# Tuning an antibody Fv against Pseudoalteromonas CutA

The target, divalent-cation tolerance protein CutA: MQLNEHTLGSKLSFDTIWAQRNSRQNTMSTPYRLVMTTCDSKDNAKHIAAHLVLNKLAACVNILPQLESIYMWQGEVTQSDEFKLLIKTKSALVNDVIEVIQTEHSYDVPEVQVIEITDGAQQYFNWMEEVLN

The starting Fv: VH: QVQLVQSGAEVKKPGSSVKVSCKASGYSISDQLMHWVRQAPGQGLEWIGYIIHSRGRLEYNQNFKDKATITADESTNTAYMELSSLRSEDTAFYFCARIKPASSYWGQGTTVTVSS VL: DIQLTQSPSSLSASVGDRVTMSCKSSQSLLLPVINLNYLAWYQQKPGKAPKLLIYWASKLQSGVPSRFSGSGSGTDFTLTISSLQPEDIATYYCHQHYSGHTFGGGTKLEIK

Modelled complex:
């Protein structure tokens, strides 16, 4: 497909495009969050996932198997096999989710990141709110 | 190399109180559970409670709610358990522990003796 | 509360013997959806703190000799020492963390 000048050569400047995008991000933010952590065993991942869902701290946890993690460790490029957890929750519960990860994780210092969910399907968000505390 | 070092043995009179300390090294106690466990002479292990200091979370075994007070001091990386209104049946070893599903680290234990 | 009953309360055996001991829970420790049993076994030698041997009912902790094993599911669990050694003199406790925390009453193991 060829892009024509109508789509690229519009009257909008780089500064205008940037301002529009930033404004939309600020007004489109949701109270929902994706929390991520990485485990070295499937049993630990399943334990954390079940704990979160049963206590209504997460609506859903995806466990991604057979990840290869490549990272620098003690001066060496290192590979290990791990499991990634994608935890769907809301902002009010994030601190409780982090607490469960910290206490129930096999690592002493587990990886935990929180990502804002800026948009999504409203019926899915309605379901999340229904099953969360 | 996680290590938990507890304060020394205590001899107390009935009705008094005692505060046992547990200093951690090799990790920060702020974000982790610190459990307390009792072992009376010749008896088994009995869970008292835990603290997660950074989250303000405290949980107690119902049998100890009016007996034990668990606190922590992040600046010294030290957890505390205070026992109040001591009675002879409070005579025991008291342990601090960091318990996870696949690992546990325990202090050496503190003997508390309550006698007149 | 979940109660754990250990049997026997004490046990005497010879070096080289196969030793078994039991832990029975007042309610199931199995979470079926993930197929995990929330039971651990600890060893406590006289004057020492407990040491974790087995977690998830059957997983051997790192650094623990392979002569130790755990089995069972639901309400009935067994710790086995396949060939008893002199250093295994200890009291053994089961521990549940399905709901709250509970230790069994212990099994004291002595060498003849």
């Amino acid at each position: 497909m060829q892009l024509n000048e109508h789509t690229l050569g519009s009257k909008l400047s780089f500064d205008t495009i940037w301002a529009q995008r930033n404004s939309r991000q600020n007004t489109m933010s949701t109270p929902y969050r994706l929390v991520m952590t990485t485990c070295d065993s499937k049993d630990n991942a399943k334990h954390i996932a079940a704990h979160l869902v049963l206590n209504k701290l997460a609506a859903c946890v995806n466990i991604l198997p057979q990840l290869e993690s490549i990272y620098m460790w003690q001066g060496e490029v290192t590979q290990s096999d791990e499991f990634k957890l994608l935890i769907k929750t809301k902002s009010a519960l994030v601190n409780d989710v982090i607490e469960v990860i910290q206490t129930e994780h096999s690592y002493d210092v587990p990886e935990v990141q929180v990502i804002e969910i800026t948009d999504g399907a409203q019926q899915y968000f309605n379901w999340m709110e229904e099953v969360l505390n | 190399q996680v290590q938990l070092v507890q304060s020394g043995a205590e001899v107390k009179k009935p009705g008094s109180s005692v505060k046992v300390s547990c200093k951690a090294s090799g990790y920060s106690i702020s974000d982790q559970l610190m459990h307390w466990v009792r072992q009376a002479p010749g008896q088994g292990l009995e869970w008292i409670g835990y603290i997660i200091h950074s989250r303000g979370r405290l949980e107690y075994n119902q049998n100890f709610k009016d007996k034990a007070t668990i606190t922590a001091d992040e600046s010294t990386n030290t957890a505390y358990m205070e026992l109040s209104s001591l009675r002879s049946e409070d005579t025991a070893f008291y342990f601090c522990a960091r318990i996870k599903p696949a690992s546990s680290y325990w202090g050496q234990g503190t003997t508390v003796t309550v006698s007149s | 509360d979940i109660q754990l009953t250990q049997s026997p309360s004490s046990l005497s055996a010879s070096v080289g013997d196969r030793v078994t001991m039991s832990c029975k829970s007042s309610q199931s420790l199995l979470l079926p959806v993930i197929n995990l049993n929330y039971l651990a076994w600890y060893q406590q030698k006289p004057g020492k703190a407990p040491k974790l041997l087995i977690y998830w009912a059957s997983k051997l902790q790192s650094g623990v000799p392979s002569r130790f094993s755990g089995s069972g599911s639901g309400t009935d669990f067994t710790l086995t020492i396949s060939s008893l050694q002199p250093e295994d003199i200890a009291t053994y406790y089961c521990h549940q963390h399905y709901s709250g925390h509970t230790f069994g009453g212990g099994t004291k193991l002595e060498i003849k």

The site spans two helical stretches of CutA, one carrying Asp43, Lys46, His47, Ala50 and Leu54, the other Asp96, Glu99, Gln102, Thr103 and Glu104. Loops add Asp40, Ser41 and His105 through Asp108. Initially, the light chain covers the first stretch, and the heavy chain covers the second and the loop after it.

Antibody residues carry the prefix H: (heavy) or L: (light) and are numbered sequentially along each chain; unprefixed residues belong to CutA. All structures and binding outcomes here are computational predictions, not measurements. Each mutant is built from and compared with the current lead, beginning with the starting Fv.

## 1. H:S103N

The modelled interface is essentially unchanged by H:S103N, so the substitution is dropped. This CDR-H3 serine has no persistent contact with CutA, and the longer asparagine only grazes Ser106 and Asp108. H:Lys100 gains a hydrogen bond to the Tyr107 backbone, without evident benefit.

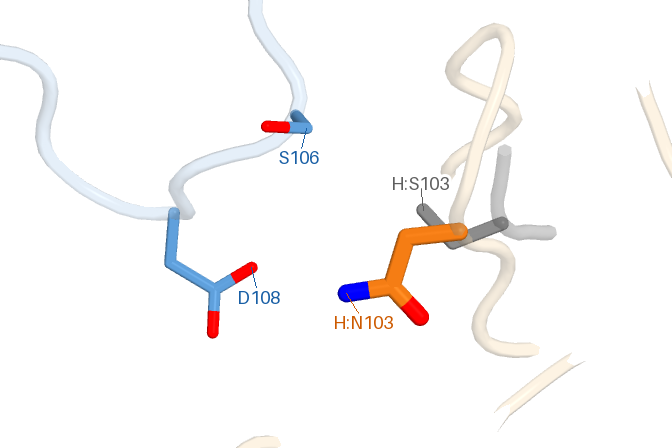
H:S103N beside Ser106 and Asp108, with the old side chain gray, the new one orange and target residues blue. The close-ups each come from a single predicted structure, whose polar contacts are dashed; the text follows the consensus of the predictions, so the two can differ.

## 2. H:D31E, H:L33I and L:L36Y

Together, these substitutions severely underperform in silico and are discarded. In the current lead, CDR-H1 residues H:Asp31 and H:Leu33 rest against Gln102 and Thr103 respectively, while L:Leu36 in CDR-L1 meets Asp43 and His47. The mutant cannot be placed reliably on CutA. Crowding by the bulky tyrosine is conceivable, but no substitution can be singled out.

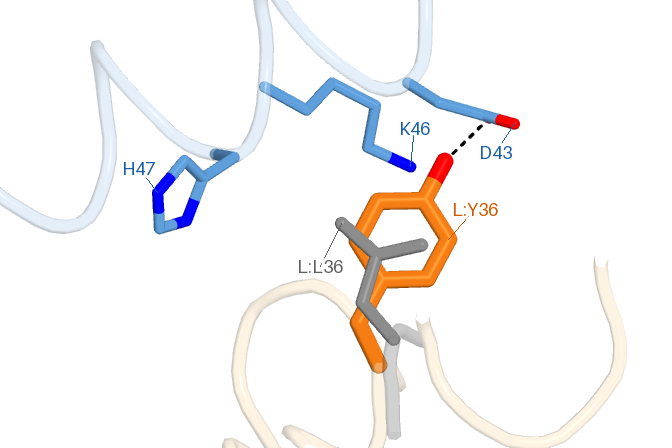
L:L36Y with Asp43, Lys46 and His47.

## 3. H:R57N, L:Y38M and L:K59R

The calculation strongly disfavors this trio, and the current lead stands. Asparagine cannot reproduce the salt bridge from H:Arg57 to Glu99, and methionine lacks the hydroxyl that L:Tyr38 offers His47. Arginine does preserve the charge that pairs L:Lys59 with Asp43. Lost polar contacts are a plausible cause, though there is no dependable binding geometry to check.

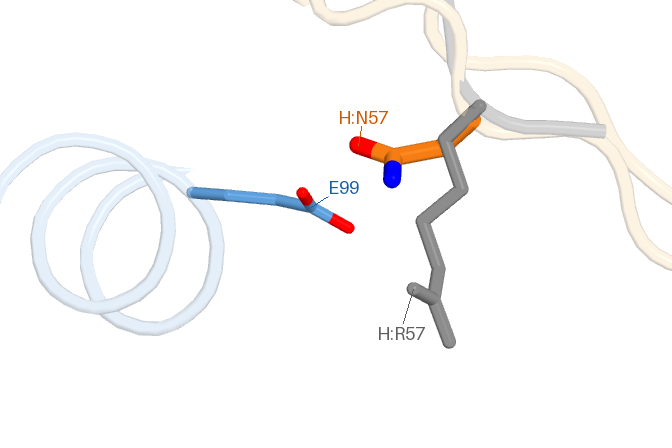
H:R57N near Glu99, with the mutant superimposed on the current lead's pose.

## 4. H:P101I

H:P101I performs about as well as the current lead in silico and is not kept. The CDR-H3 proline lies against Glu104, whereas isoleucine leans on His47, and the salt bridge between L:Lys59 and Asp43 disappears. Gains and losses may simply cancel.

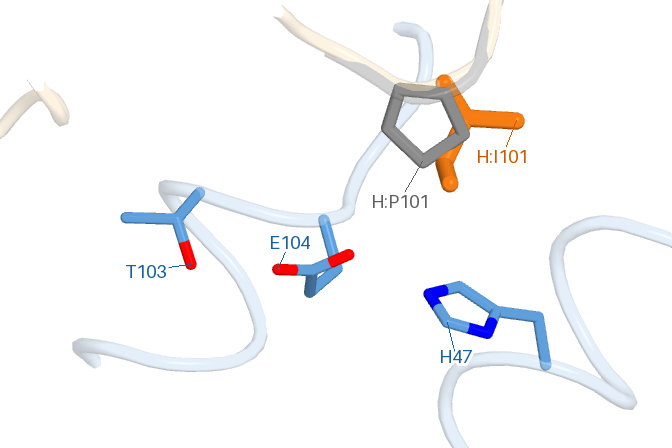
H:P101I among His47, Thr103 and Glu104.

## 5. H:R55N and L:I34K

This pair is predicted to diminish binding sharply and is set aside. H:Arg55 in CDR-H2 originally touches Glu99, while L:Ile34 nestles against Lys46 and Ala50 and hydrogen-bonds to Lys46 through its own backbone. A lysine there would put positive charge beside Lys46 in place of a hydrophobic contact. That remains a suspicion, since the mutant's placement is uncertain and both positions change together.

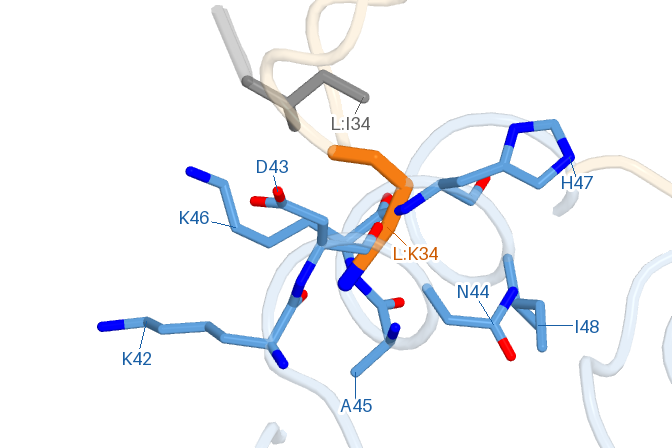
L:I34K overlaid on the current lead's pose, alongside Lys42 through Ile48.

## 6. H:R98H

Predicted binding holds level with H:R98H, leaving the current lead in place. The CDR-H3 arginine's salt bridge to Asp108 becomes a histidine hydrogen bond, and H:Lys100 settles against His105. Asp108 apparently accepts a polar partner without a full positive charge.

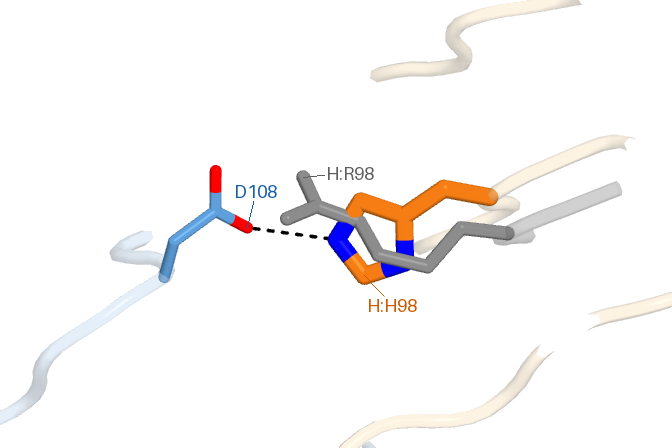
H:R98H next to Asp108.

## 7. H:L33N

The calculation is indifferent to H:L33N, so leucine stays. Asparagine keeps only a glancing contact with Thr103. Around it, H:Asp31 gains a hydrogen bond to Gln102 and H:Arg55 takes over the Glu99 salt bridge from H:Arg57, while H:Ile52 leaves Glu99 and H:Pro101 leaves Glu104. It looks like a rearrangement with no net gain.

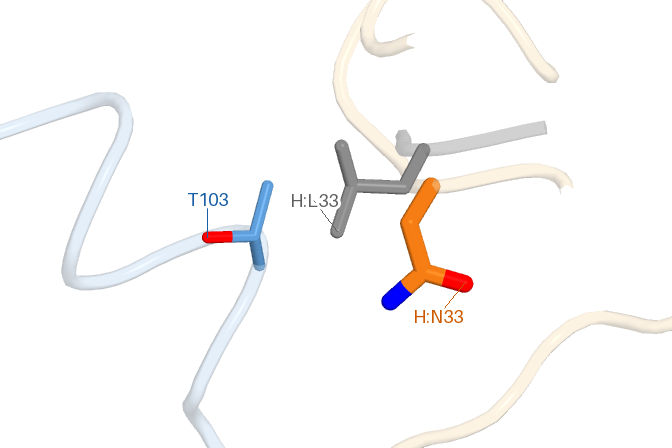
H:L33N beside Thr103.

## 8. H:R55S and L:S99D

With H:R55S and L:S99D the modelled interface improves, and both enter the current lead. Where H:Arg55 merely rests against Glu99, serine hydrogen-bonds to it, although H:Ile52 loses touch with Thr103. Position L:99 in CDR-L3 has no lasting target contact before or after. The short hydroxyl donor is the more visible explanation, but its effect is not isolated from the aspartate's.

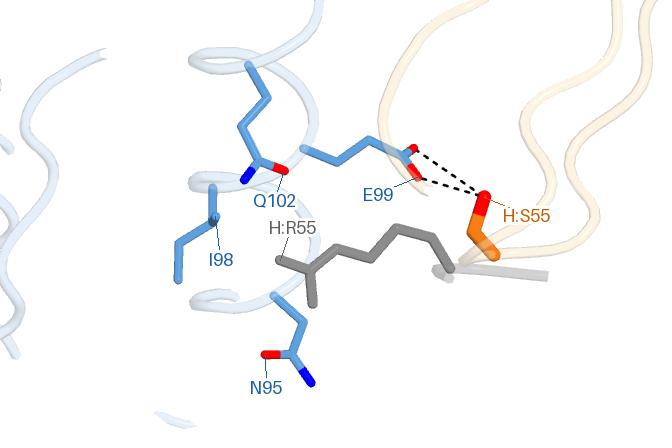
H:R55S with Asn95, Ile98, Glu99 and Gln102.

## 9. H:A102E

H:A102E is predicted to boost binding and is carried forward. Alanine at this CDR-H3 position does not engage CutA. Glutamate hydrogen-bonds to Ser41 and the Asn44 backbone and lies along Asn44. Elsewhere, H:Lys100 gains contact with His105, and L:Trp56 with Asp43.

Adding an acid near Asp40 looks unpromising on charge alone, but the hydrogen bonds within reach of this long side chain seem to outweigh the repulsion.

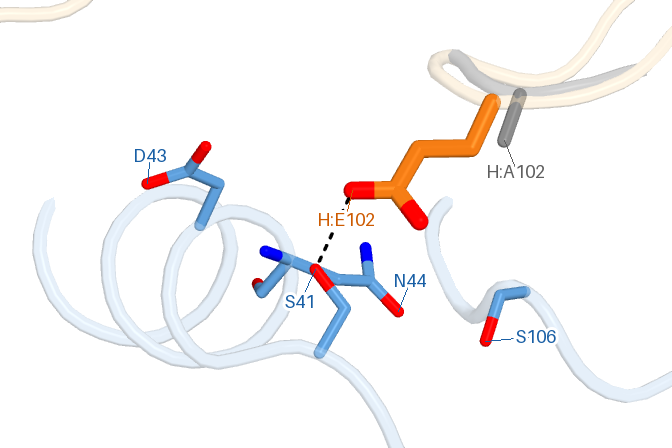
H:A102E among Ser41, Asp43, Asn44 and Ser106.

## 10. H:D31N, H:L33K and H:S103N

This triple mutant outperforms the current lead in silico and replaces it. H:Asn31 retains the aspartate's contact with Gln102 and adds a hydrogen bond. H:Lys33 lies against Thr103 as leucine does, while its charged tip forms a salt bridge with Glu104. H:Asn103 hydrogen-bonds to the Ser106 backbone, which serine does not engage.

Nearby, H:Arg57 pairs with Asp96, H:Glu102 bonds to Ser106 and H:Ile52 regains Thr103. Since H:S103N alone is neutral in the starting Fv, the more positive CDR-H1 is an attractive explanation on this acidic surface, though H:Asn103 may behave differently beside H:Glu102.

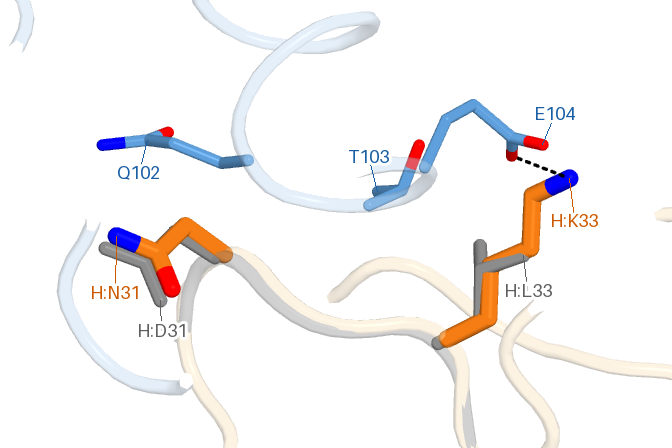
H:D31N and H:L33K with Gln102, Thr103 and Glu104.

## 11. L:L36F

The modelled interface deteriorates with L:L36F, so leucine is retained. Leucine touches Asp43 and His47; phenylalanine keeps Asp43 but trades His47 for Lys46. H:Glu102 also loses its hydrogen bonds to Ser41 and Ser106, and H:Asn103 its bond to the Ser106 backbone. The larger ring may shift the fit enough to disturb CDR-H3.

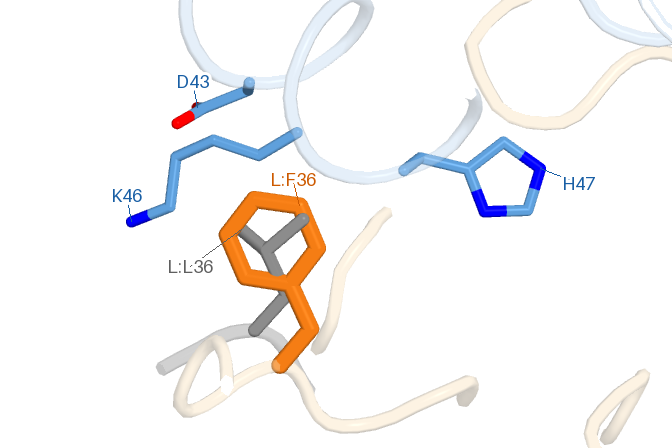
L:L36F beside Asp43, Lys46 and His47.

## 12. H:L58T and H:N103T

These substitutions leave predicted binding about the same, and neither is adopted. Position H:58 has no regular contact with CutA in either form. H:Thr103 gives up the hydrogen bond to the Ser106 backbone, while H:Lys100 gains contact with His105 and Ser106. The asparagine's bond therefore seems dispensable, or at least replaceable.

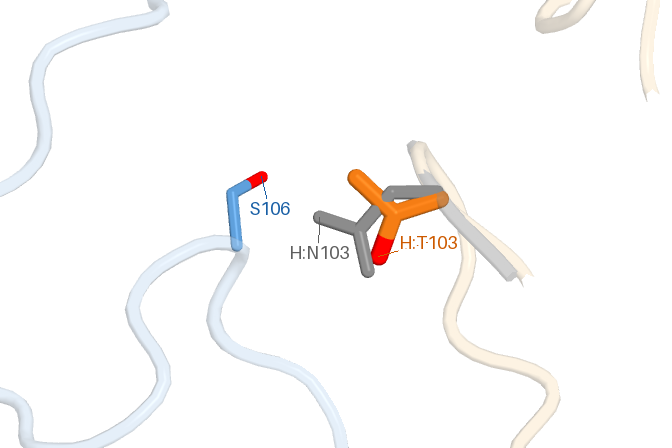
H:N103T near Ser106.

## 13. H:S55V and H:N103L

This mutant underperforms by a wide margin in silico and is rejected. Valine still touches Glu99 and leucine touches Ser106, but neither side chain can hydrogen-bond. Also lost are the H:Arg57 salt bridge to Asp96 and the bonds from H:Lys100 to the Thr103 backbone and H:Glu102 to Ser106. Covering polar groups without satisfying them is probably costly, though each substitution's share is unknown.

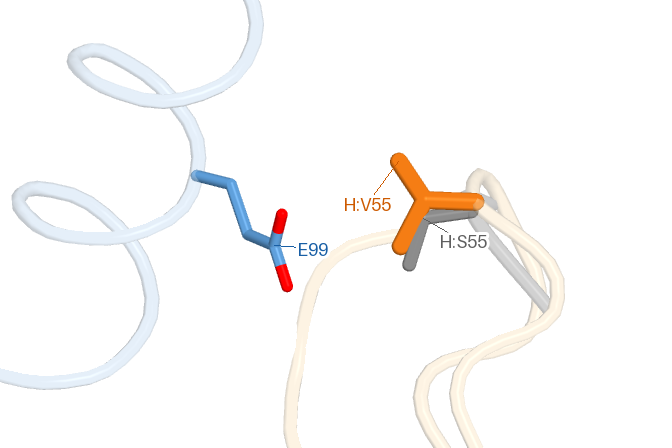
H:S55V next to Glu99.

## 14. H:S55R and H:E102M

The combination is disfavored by the calculation and goes no further. Arginine replaces serine's hydrogen bond with salt bridges to Asp96 and Glu99 and also touches Asn95. Methionine lies against Asn44 and Ser106 but forfeits glutamate's hydrogen bonds, and H:Asn103 releases the Ser106 backbone. The new salt bridges apparently cannot make up for the weakened CDR-H3 network.

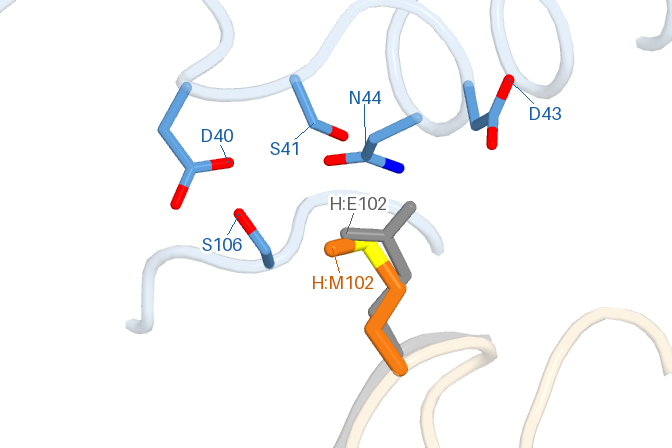
H:E102M with Asp40, Ser41, Asp43, Asn44 and Ser106.

## 15. H:P101E and H:E102D

Binding is predicted to diminish with this pair, so the current lead is kept. H:Pro101 contacts His47 and Glu104; glutamate hydrogen-bonds to His47 but brings its charge close to Glu104. The shorter H:Asp102 keeps the Ser106 bond and stays near Asp40, yet no longer reaches Ser41 or Asn44. H:Asn103 also loses its Ser106 backbone bond. The loop plausibly bears more repulsion with less compensation.

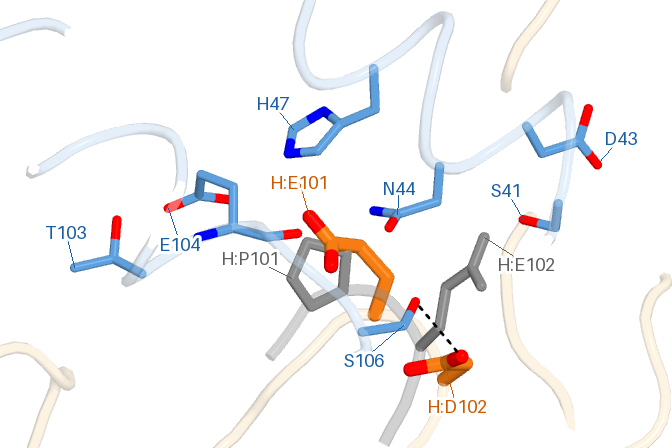
H:P101E and H:E102D with Ser41, Asn44, His47, Glu104 and Ser106.

## The resulting design

Mutant 10 is the overall best, carrying H:D31N, H:L33K, H:R55S, H:A102E, H:S103N and L:S99D. It far outperforms the starting Fv in silico, and its interface is predicted with confidence.

Its sequence: VH: QVQLVQSGAEVKKPGSSVKVSCKASGYSISNQKMHWVRQAPGQGLEWIGYIIHSSGRLEYNQNFKDKATITADESTNTAYMELSSLRSEDTAFYFCARIKPENSYWGQGTTVTVSS VL: DIQLTQSPSSLSASVGDRVTMSCKSSQSLLLPVINLNYLAWYQQKPGKAPKLLIYWASKLQSGVPSRFSGSGSGTDFTLTISSLQPEDIATYYCHQHYDGHTFGGGTKLEIK

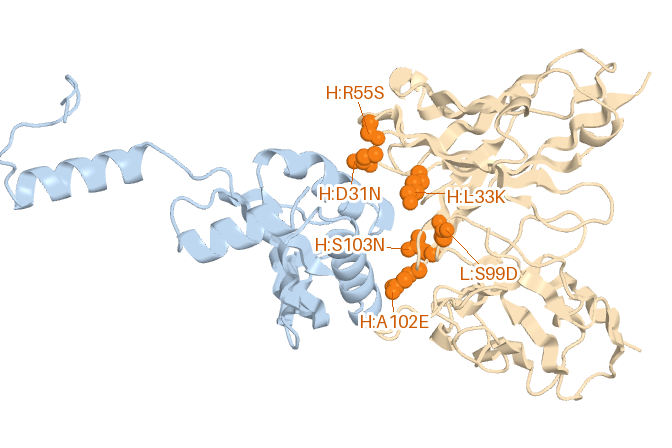
The whole final complex, with CutA pale blue, the Fv pale orange and side chains that differ from the start as orange spheres.

## What CutA wants from a binder

Along the Asp96 to Glu104 helix, the predictions favor hydrogen-bond donors and well-placed positive charge: serine at H:55 for Glu99, arginine at H:57 for Asp96 and Glu99, asparagine at H:31 for Gln102 and lysine at H:33 for Glu104. Support for these comes from combined substitutions, so treat them as a set.

In CDR-H3, the clearest single gain is glutamate at H:102, which has both the length and the acceptor atoms to engage Ser41, Asn44 and Ser106. H:Lys100 holds the backbone of Gln102, Thr103 and His105. There is more latitude at H:98, where arginine or histidine can serve Asp108, and at H:103, where small polar residues fare similarly.

On the other helix, the favored design keeps aliphatic side chains at L:31, L:34 and L:36, aromatic L:Tyr38 and L:Trp56 against His47, and L:Lys59 opposite Asp43.

The predictions argue against an aromatic ring at L:36. With less certainty about individual causes, they also discourage lysine at L:34, hydrophobic residues at H:55 and H:103 together, an acid at H:101, and a shorter or nonpolar side chain at H:102. Overall, they favor polar groups that reach a specific partner, even where charge alone would suggest otherwise.